A histidine juts from a helix of the NAD(P)H nitroreductase YdjA from Flavobacteriales, offering both a ring to pack against and nitrogens for hydrogen bonding. This helix and the neighbouring strands formed the site for a 114-residue nanobody. All structures and binding effects described here were computed rather than measured.

Target sequence: MSKATILKEIIEERRSIFPKDYTDKEIPQEVLEEILHAATLAPNHKRTKPWRFKIFKGEEKAKLAAEMQAIYKATQPEQLFLEKKYNDIGFKINKADVVVSIIVNFSGMVPEWEEIAATSMAVQNMYLTCTANNIGCYWSSPKIVDHLKDSLTIEENQKCLGLFYLGSLS

Starting nanobody: QVQLVETGGGLVQPGGSLRLSCTASGFTVRKFDMTWYRQAPGKQRELVAVIYPFGPNKNYTDSVRGRFTISRDNTKNMVYLQMNSLKPEDTAVYYCNVQAYNSWGQGTQVTVSS

Folding the sequences together gives this model.
Amino acid sequence: MSKATILKEIIEERRSIFPKDYTDKEIPQEVLEEILHAATLAPNHKRTKPWRFKIFKGEEKAKLAAEMQAIYKATQPEQLFLEKKYNDIGFKINKADVVVSIIVNFSGMVPEWEEIAATSMAVQNMYLTCTANNIGCYWSSPKIVDHLKDSLTIEENQKCLGLFYLGSLS
Amino acid sequence: QVQLVETGGGLVQPGGSLRLSCTASGFTVRKFDMTWYRQAPGKQRELVAVIYPFGPNKNYTDSVRGRFTISRDNTKNMVYLQMNSLKPEDTAVYYCNVQAYNSWGQGTQVTVSS
Repeated sequence: MSKATILKEIIEERRSIFPKDYTDKEIPQEVLEEILHAATLAPNHKRTKPWRFKIFKGEEKAKLAAEMQAIYKATQPEQLFLEKKYNDIGFKINKADVVVSIIVNFSGMVPEWEEIAATSMAVQNMYLTCTANNIGCYWSSPKIVDHLKDSLTIEENQKCLGLFYLGSLS
Repeated sequence: QVQLVETGGGLVQPGGSLRLSCTASGFTVRKFDMTWYRQAPGKQRELVAVIYPFGPNKNYTDSVRGRFTISRDNTKNMVYLQMNSLKPEDTAVYYCNVQAYNSWGQGTQVTVSS
């Protein structure tokens, strides 16, 4: 099978797959590293390499879930609070085997939109690599991630672009 | 969990040599850019050297080019900085970094004085 045919199949198969459809099987560490390495191969103007990732597994993932739920409760007006949404935040994080924060680092060497674009291309490489390894994934960008203080250390020249959820499909 | 631990700093006379080591855990050093930074008192952290994934490609800031050598031992999952012909201006805390994981070691002090 040609490289062109294989690539076409992976691109055509790529889709967002949500945590409710993930299995409980652990993603092998080697596969996770392959996914993140692929992200670092994205094109980026002046080689600024603006992507930064933090991996959440196990206890760190559970703490992330608790922090995000607490933020939703603290920042949502009482009349707009939805118990189902509060529970879904926890469910999605805990159901995923791995959650990765997607962070952009603004270098000052190129316009910020270029570094957001490069980081987004890195996420697309993650999507394709997940698809090739039968790993479900999707990228979520709720505004509550801007308030993460305990789970993320964000420098002044950085911004969290959301969370990438990963889980084995088989 | 990603962790980096630097060792090998110390006091050395001008013209001397030191070898810094960075022990990495939680990821494979071969697959990611590995970088040494340094920070002198009252100054901003600056890039010193980078070694790129898989191959032998490396780069250095101009002030250390020809004197410092970055290298990697994939078997031990370690990165090194060989520092030769040390100058007082090289006095700093040296940090190992993996940019993709936004992760830093705690640093190791290098002091160059007569």

Numbering runs sequentially along each chain, not by an antibody scheme. That histidine, target His37, initially lay against binder Phe32 in CDR1 and Phe54 in CDR2. CDR1 also engaged target Glu33 and Lys49, while CDR3 ran alongside the target strand bearing Arg52 and Phe53. Each round's substitutions were made in the template, the best nanobody so far, and judged against it.

## Round 1: CDR1 and CDR3

Introducing Thr28Ser/Lys31Arg/Tyr101Leu gave a predicted improvement in binding, and the variant became the template. Ser28 kept threonine's hydrogen bonds to target Glu33. Arg31 preserved the salt bridge to Glu33 and extended its packing to Glu34, plausibly because its broad guanidinium group suited this acidic helix. Leu101 only grazed the target, whereas tyrosine had packed against Leu36 and Ile55, and binder Asn102 lost its hydrogen bond to target Gln158. No single substitution could be credited.

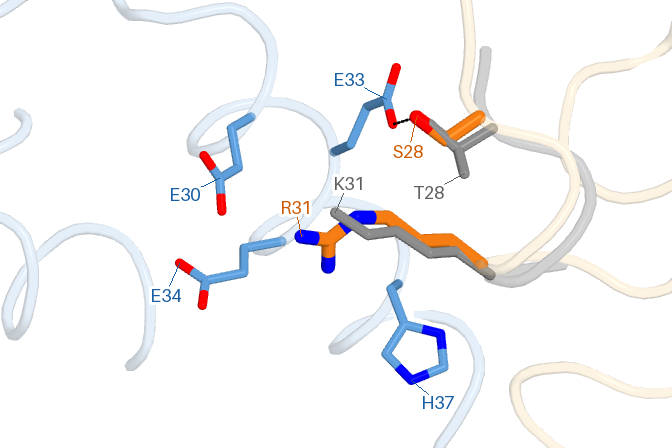
Lys31Arg and Thr28Ser near target Glu33, Glu34 and His37, with old side chains gray, new ones orange and target residues blue. These views use one predicted model apiece and draw its polar contacts as dashes; the text follows the consensus of the predictions, so the two can differ.

## Round 2: Positions 26, 27 and 100

According to the prediction, Gly26His/Phe27Asn/Ala100Asn bound far worse than the template, and no reliable pose emerged. Gly26 and Ala100 had both hydrogen-bonded through their backbones, to target Gln29 and Phe53 respectively. Larger side chains may have crowded these close approaches, though losing the ring at 27 could also have mattered.

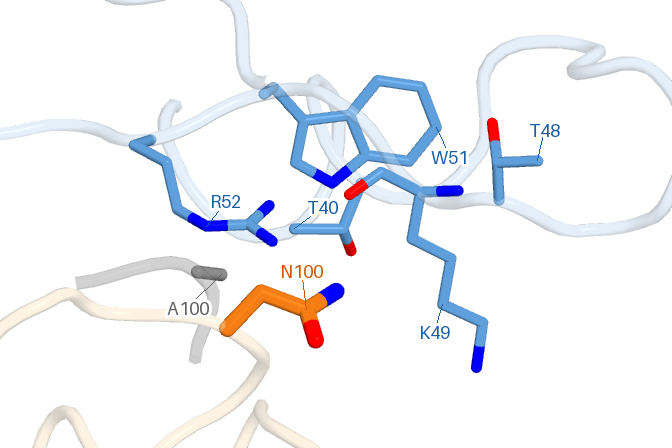
Ala100Asn laid onto the earlier pose, near target Thr40, Trp51 and Arg52.

## Round 3: Position 27

Predicted binding for Phe27Tyr: likely weaker than the template's. Phe27 in CDR1 had only brushed target Gln29 and Glu33, whereas tyrosine packed against Leu32, Glu33 and Ile55. Elsewhere, binder Pro53 lost contact with target His37. Perhaps accommodating the hydroxyl shifted the nanobody; the added contact did not translate into a better design.

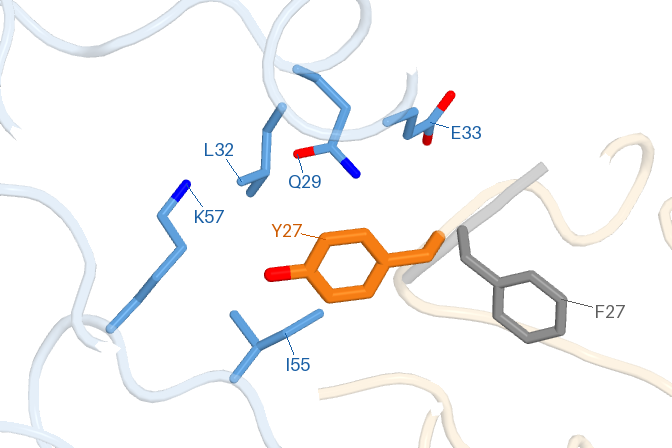
Phe27Tyr among target Gln29, Leu32, Glu33 and Ile55.

## Round 4: Positions 28 and 101

With Ser28Phe/Leu101Ile came a steep decline in predicted binding, and the complex could not be modelled with confidence. Phenylalanine removed the hydroxyl that had bonded to target Glu33 and put a bulky ring in its place. That seemed the likelier cause, although isoleucine's branching near the CDR3 backbone may have contributed.

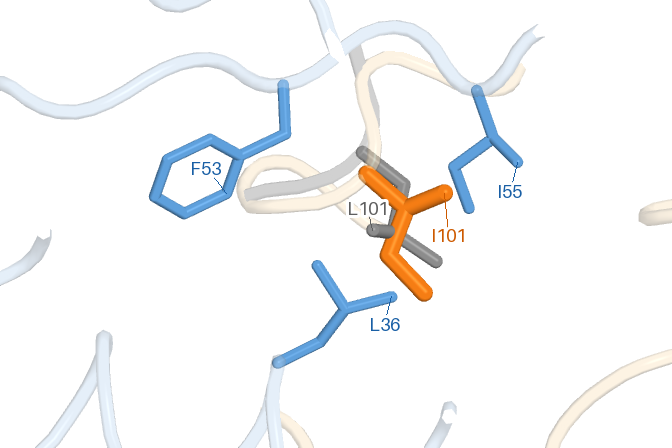
Leu101Ile beside target Leu36, Phe53 and Ile55.

## Round 5: CDR2 and CDR3

The Phe54Gln/Asn102Glu variant was predicted to bind worse than the template. Gln54 gave up phenylalanine's packing on target His37 and found no lasting replacement. Glu102 added packing on target Lys54 and a backbone hydrogen bond with Phe53, but formed no salt bridge despite its basic neighbours. Binder Arg31 also lost its salt bridge to Glu33, and Pro53 its contact with His37.

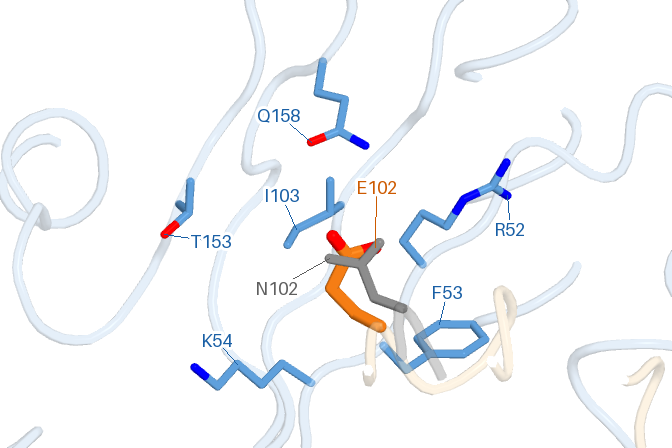
Asn102Glu near target Arg52, Phe53 and Lys54.

## Round 6: Position 102

Asn102Gln was computed to bind more tightly, and it was carried forward. Asparagine had only packed on target Arg52. Glutamine, one methylene longer, also reached Ile103 and hydrogen-bonded to Gln158 and the backbone of Thr153. This lone substitution suggested that an amide with enough reach suited the spot. Elsewhere, binder Gln1 gained contact with target Glu60, while Pro53 left His37.

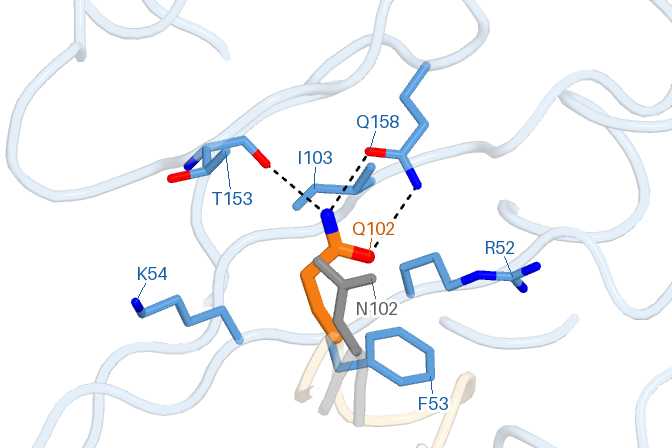
Asn102Gln among target Arg52, Ile103, Thr153 and Gln158.

## Round 7: Positions 27 and 31

Introducing Phe27Arg/Arg31His sharply reduced predicted binding and left the pose uncertain. In this template, Arg31 had formed salt bridges with target Glu30 and Glu33, which a shorter, mostly neutral histidine would struggle to keep. Arginine at 27 also replaced a hydrophobic ring with a charge, so either change could have been responsible.

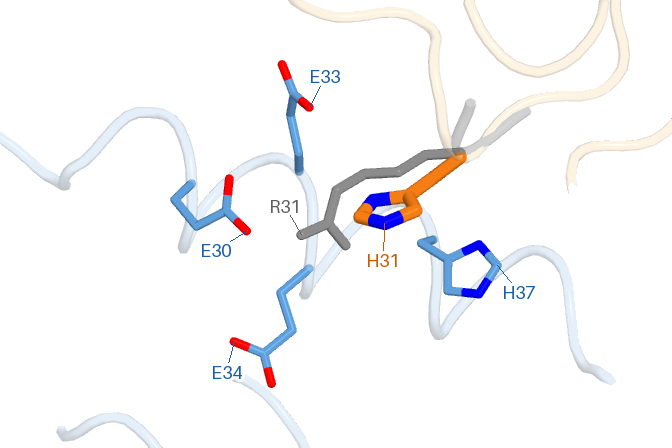
Arg31His laid onto the earlier pose, facing target Glu30, Glu33, Glu34 and His37.

## Round 8: Position 99

According to the prediction, Gln99Lys bound much more weakly than the template, with no dependable pose. Gln99 in CDR3 had packed on target Arg52 and bonded to it through its backbone. Repulsion from Arg52 and nearby Lys49 was a tempting explanation, but without a pose the cause remained unestablished.

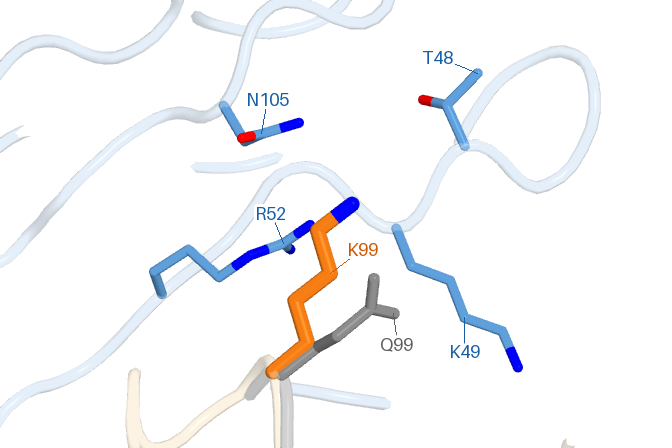
Gln99Lys laid onto the earlier pose, near target Lys49 and Arg52.

## Round 9: Positions 53 and 54

Expected binding for Pro53Ala/Phe54Glu: stronger than the template's, so this pair was adopted. In CDR2, Glu54 traded ring packing for a hydrogen bond to target His37, a natural partner for a carboxylate. Like proline, Ala53 made no persistent contact, though it may have relaxed the loop. Binder Arg31 moved from target Glu33 onto His37, and Gln102 gained packing on target Lys54. The two substitutions' contributions were not separated.

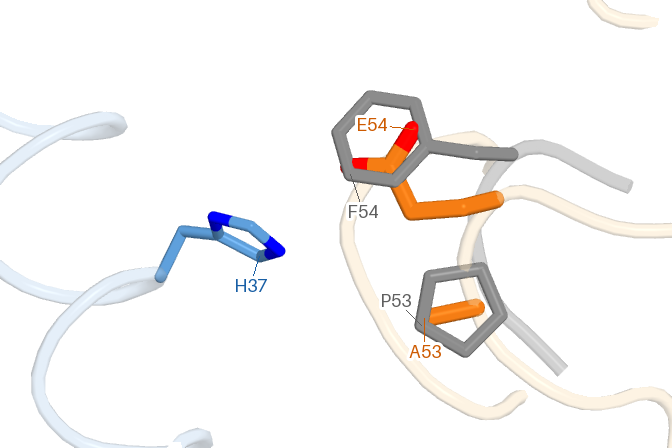
Phe54Glu and Pro53Ala beside target His37.

## Round 10: Position 27

Phe27Leu brought a decline in modelled binding. Leucine skimmed target Gln29 and Glu33 just as phenylalanine had, so the contacts did not explain the loss. Since tyrosine had also fared worse, phenylalanine may have been the best fit for supporting the shape of CDR1.

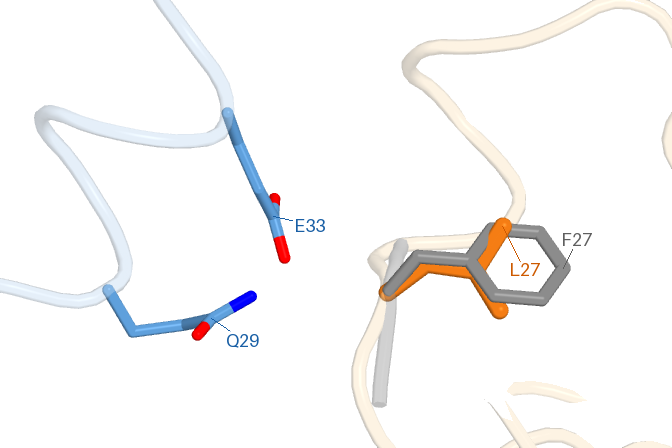
Phe27Leu near target Gln29 and Glu33.

## Round 11: Positions 31, 100 and 101

The Arg31His/Ala100Leu/Leu101Val variant was predicted to bind far worse, and its placement was unreliable. Histidine replaced an arginine that now bridged to target Glu34 and bonded to His37. Leu100 added bulk where the backbone paired with target Phe53, and Val101 shortened a lightly contacting side chain. His31 and a larger residue at 100 had each appeared in earlier large losses, but never alone.

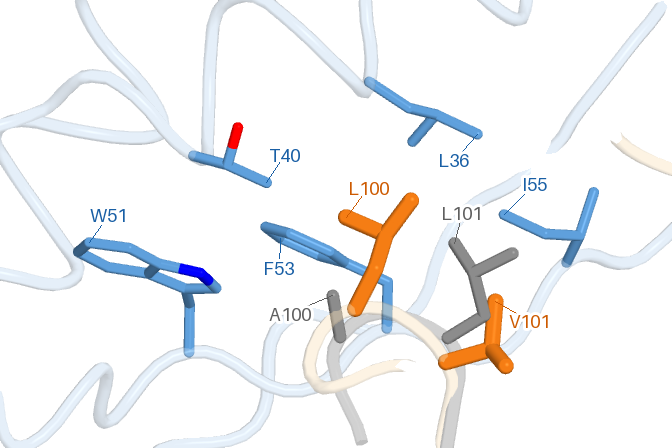
Ala100Leu and Leu101Val near target Leu36, Trp51, Phe53 and Ile55.

## Round 12: CDR1 and CDR2

Computed binding for Ser28Gly/Phe32Tyr/Tyr52Phe: likely below the template's. Gly28 lost both hydrogen bonds to target Glu33, and Tyr32 kept its packing on Thr40 but lost Leu36. Binder position 52 only grazed target Lys49 with either ring, which pointed to the CDR1 changes as the probable cause.

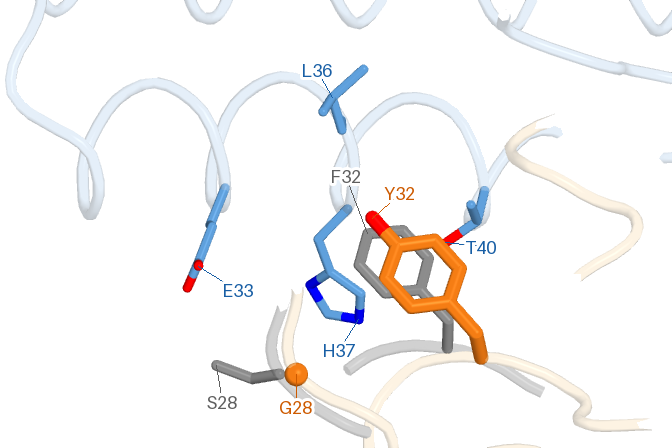
Phe32Tyr and Ser28Gly along target Glu33, Leu36, His37 and Thr40.

## Round 13: Positions 57 and 99

Introducing Asn57Lys/Gln99Arg produced no real shift in predicted binding, and the template stayed. Position 57 in CDR2 had no sustained target contact before or after. Arg99 kept the packing and backbone bond with target Arg52 despite bringing like charges together, which argued against charge alone as the reason for lysine's earlier result.

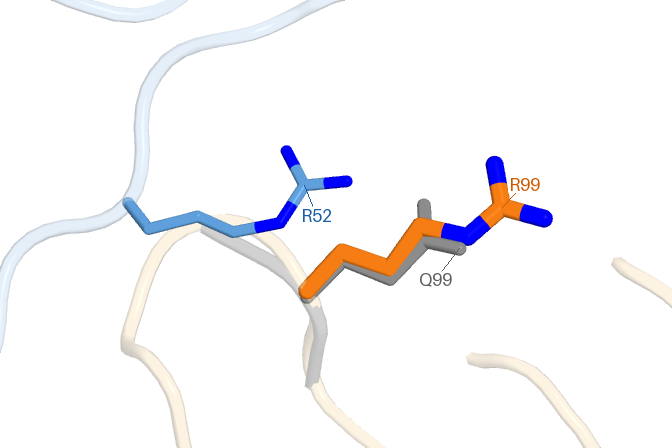
Gln99Arg beside target Arg52.

## Round 14: Positions 26 and 99

According to the prediction, Gly26Glu/Gln99Tyr bound about as well as the template and did not replace it. Glu26 retained the backbone bond to target Gln29, so glycine appeared dispensable there. Tyr99 kept both interactions with target Arg52 and added packing on Lys49, without evident benefit.

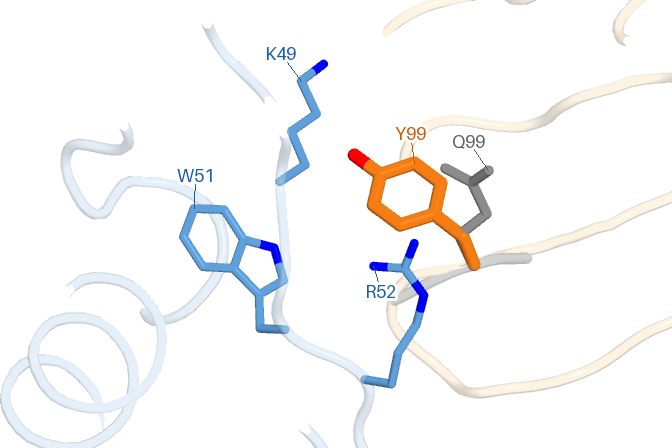
Gln99Tyr near target Lys49, Trp51 and Arg52.

## Round 15: Position 99

Predicted binding for Gln99Arg alone: likely equal to the template's, which was retained. Arginine still packed on target Arg52, although the backbone bond was absent, and binder Gln102 gained a bond to the backbone of target Leu152. Guanidinium groups can stack despite their charge, which might explain why arginine was tolerated where lysine was not.

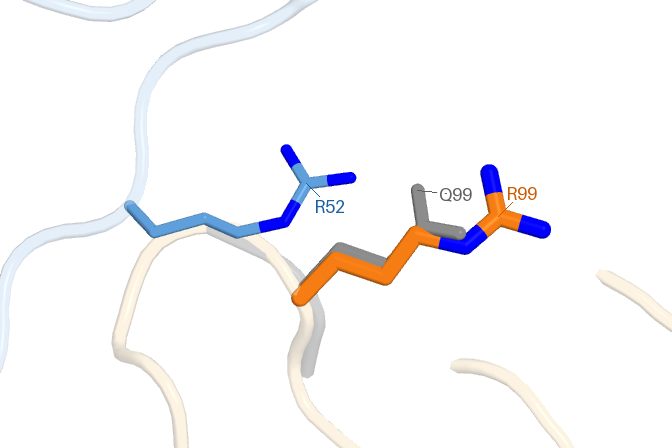
Gln99Arg next to target Arg52.

## Round 16: Positions 101 and 102

Leu101Phe/Gln102Asn lowered the expected affinity. Phe101 packed against target Leu36, Phe53 and Ile55, which leucine had touched only lightly. Asn102 kept Arg52 and Gln158 but lost target Lys54, Ile103 and the bond to Thr153. Together with round 6, this suggested that glutamine's reach mattered more than extra hydrophobic contact next door.

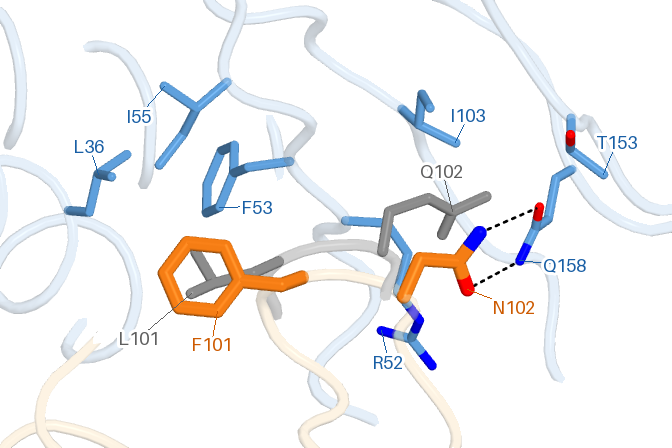
Gln102Asn and Leu101Phe near target Leu36, Arg52, Ile55, Thr153 and Gln158.

## Round 17: Positions 28, 31 and 99

The Ser28Thr/Arg31Leu/Gln99Arg variant was predicted to bind much like the template and was not adopted. Thr28 kept the hydrogen bonds to target Glu33, and Arg99 again packed on Arg52. Leu31 gave up the salt bridge to Glu34 and the bond to His37 but packed on Glu33 and His37, suggesting that packing could stand in for charge here.

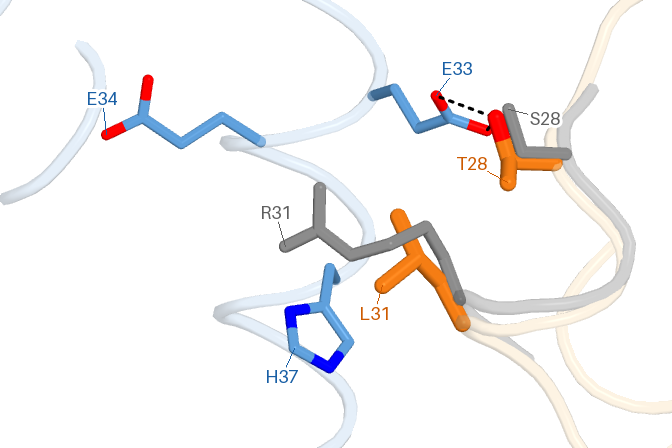
Arg31Leu and Ser28Thr facing target Glu33, Glu34 and His37.

## What this target wants

The best design came from round 9 and carried Thr28Ser/Lys31Arg/Pro53Ala/Phe54Glu/Tyr101Leu/Asn102Gln. It was predicted to bind far better than the starting nanobody, with a confidently modelled interface.

Final nanobody: QVQLVETGGGLVQPGGSLRLSCTASGFSVRRFDMTWYRQAPGKQRELVAVIYAEGPNKNYTDSVRGRFTISRDNTKNMVYLQMNSLKPEDTAVYYCNVQALQSWGQGTQVTVSS

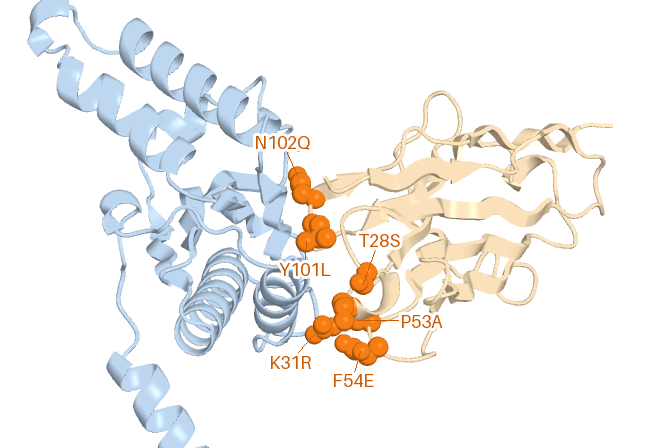
The final complex, with the target pale blue, the binder pale orange and side chains that differ from the start as orange spheres.

Along the target helix, the predictions favored a small hydroxyl side chain at binder position 28 for Glu33, and phenylalanine at 32 against Leu36 and Thr40. Target His37 was well served by Glu54, introduced together with Ala53, and by Arg31, which also bridged to Glu34, although leucine was tolerated at 31. Binder Asp33, never varied, maintained a salt bridge with target Lys49.

Along the strand, they favored keeping the small Ala100, whose backbone paired with target Phe53, and placing glutamine at 102 to reach Ile103, Thr153 and Gln158. Leucine sufficed at 101, and position 99 accepted glutamine, arginine or tyrosine against target Arg52.

The predictions argued against lysine at 99 and against replacing Phe27. Less certainly, because these came only in combinations, they disfavored histidine at 31, bulk at 100, β-branched residues at 101 and loss of the hydroxyl at 28. Added ring packing brought no predicted gain by itself; the favored design combined well-placed hydrogen bonds with close backbone pairing.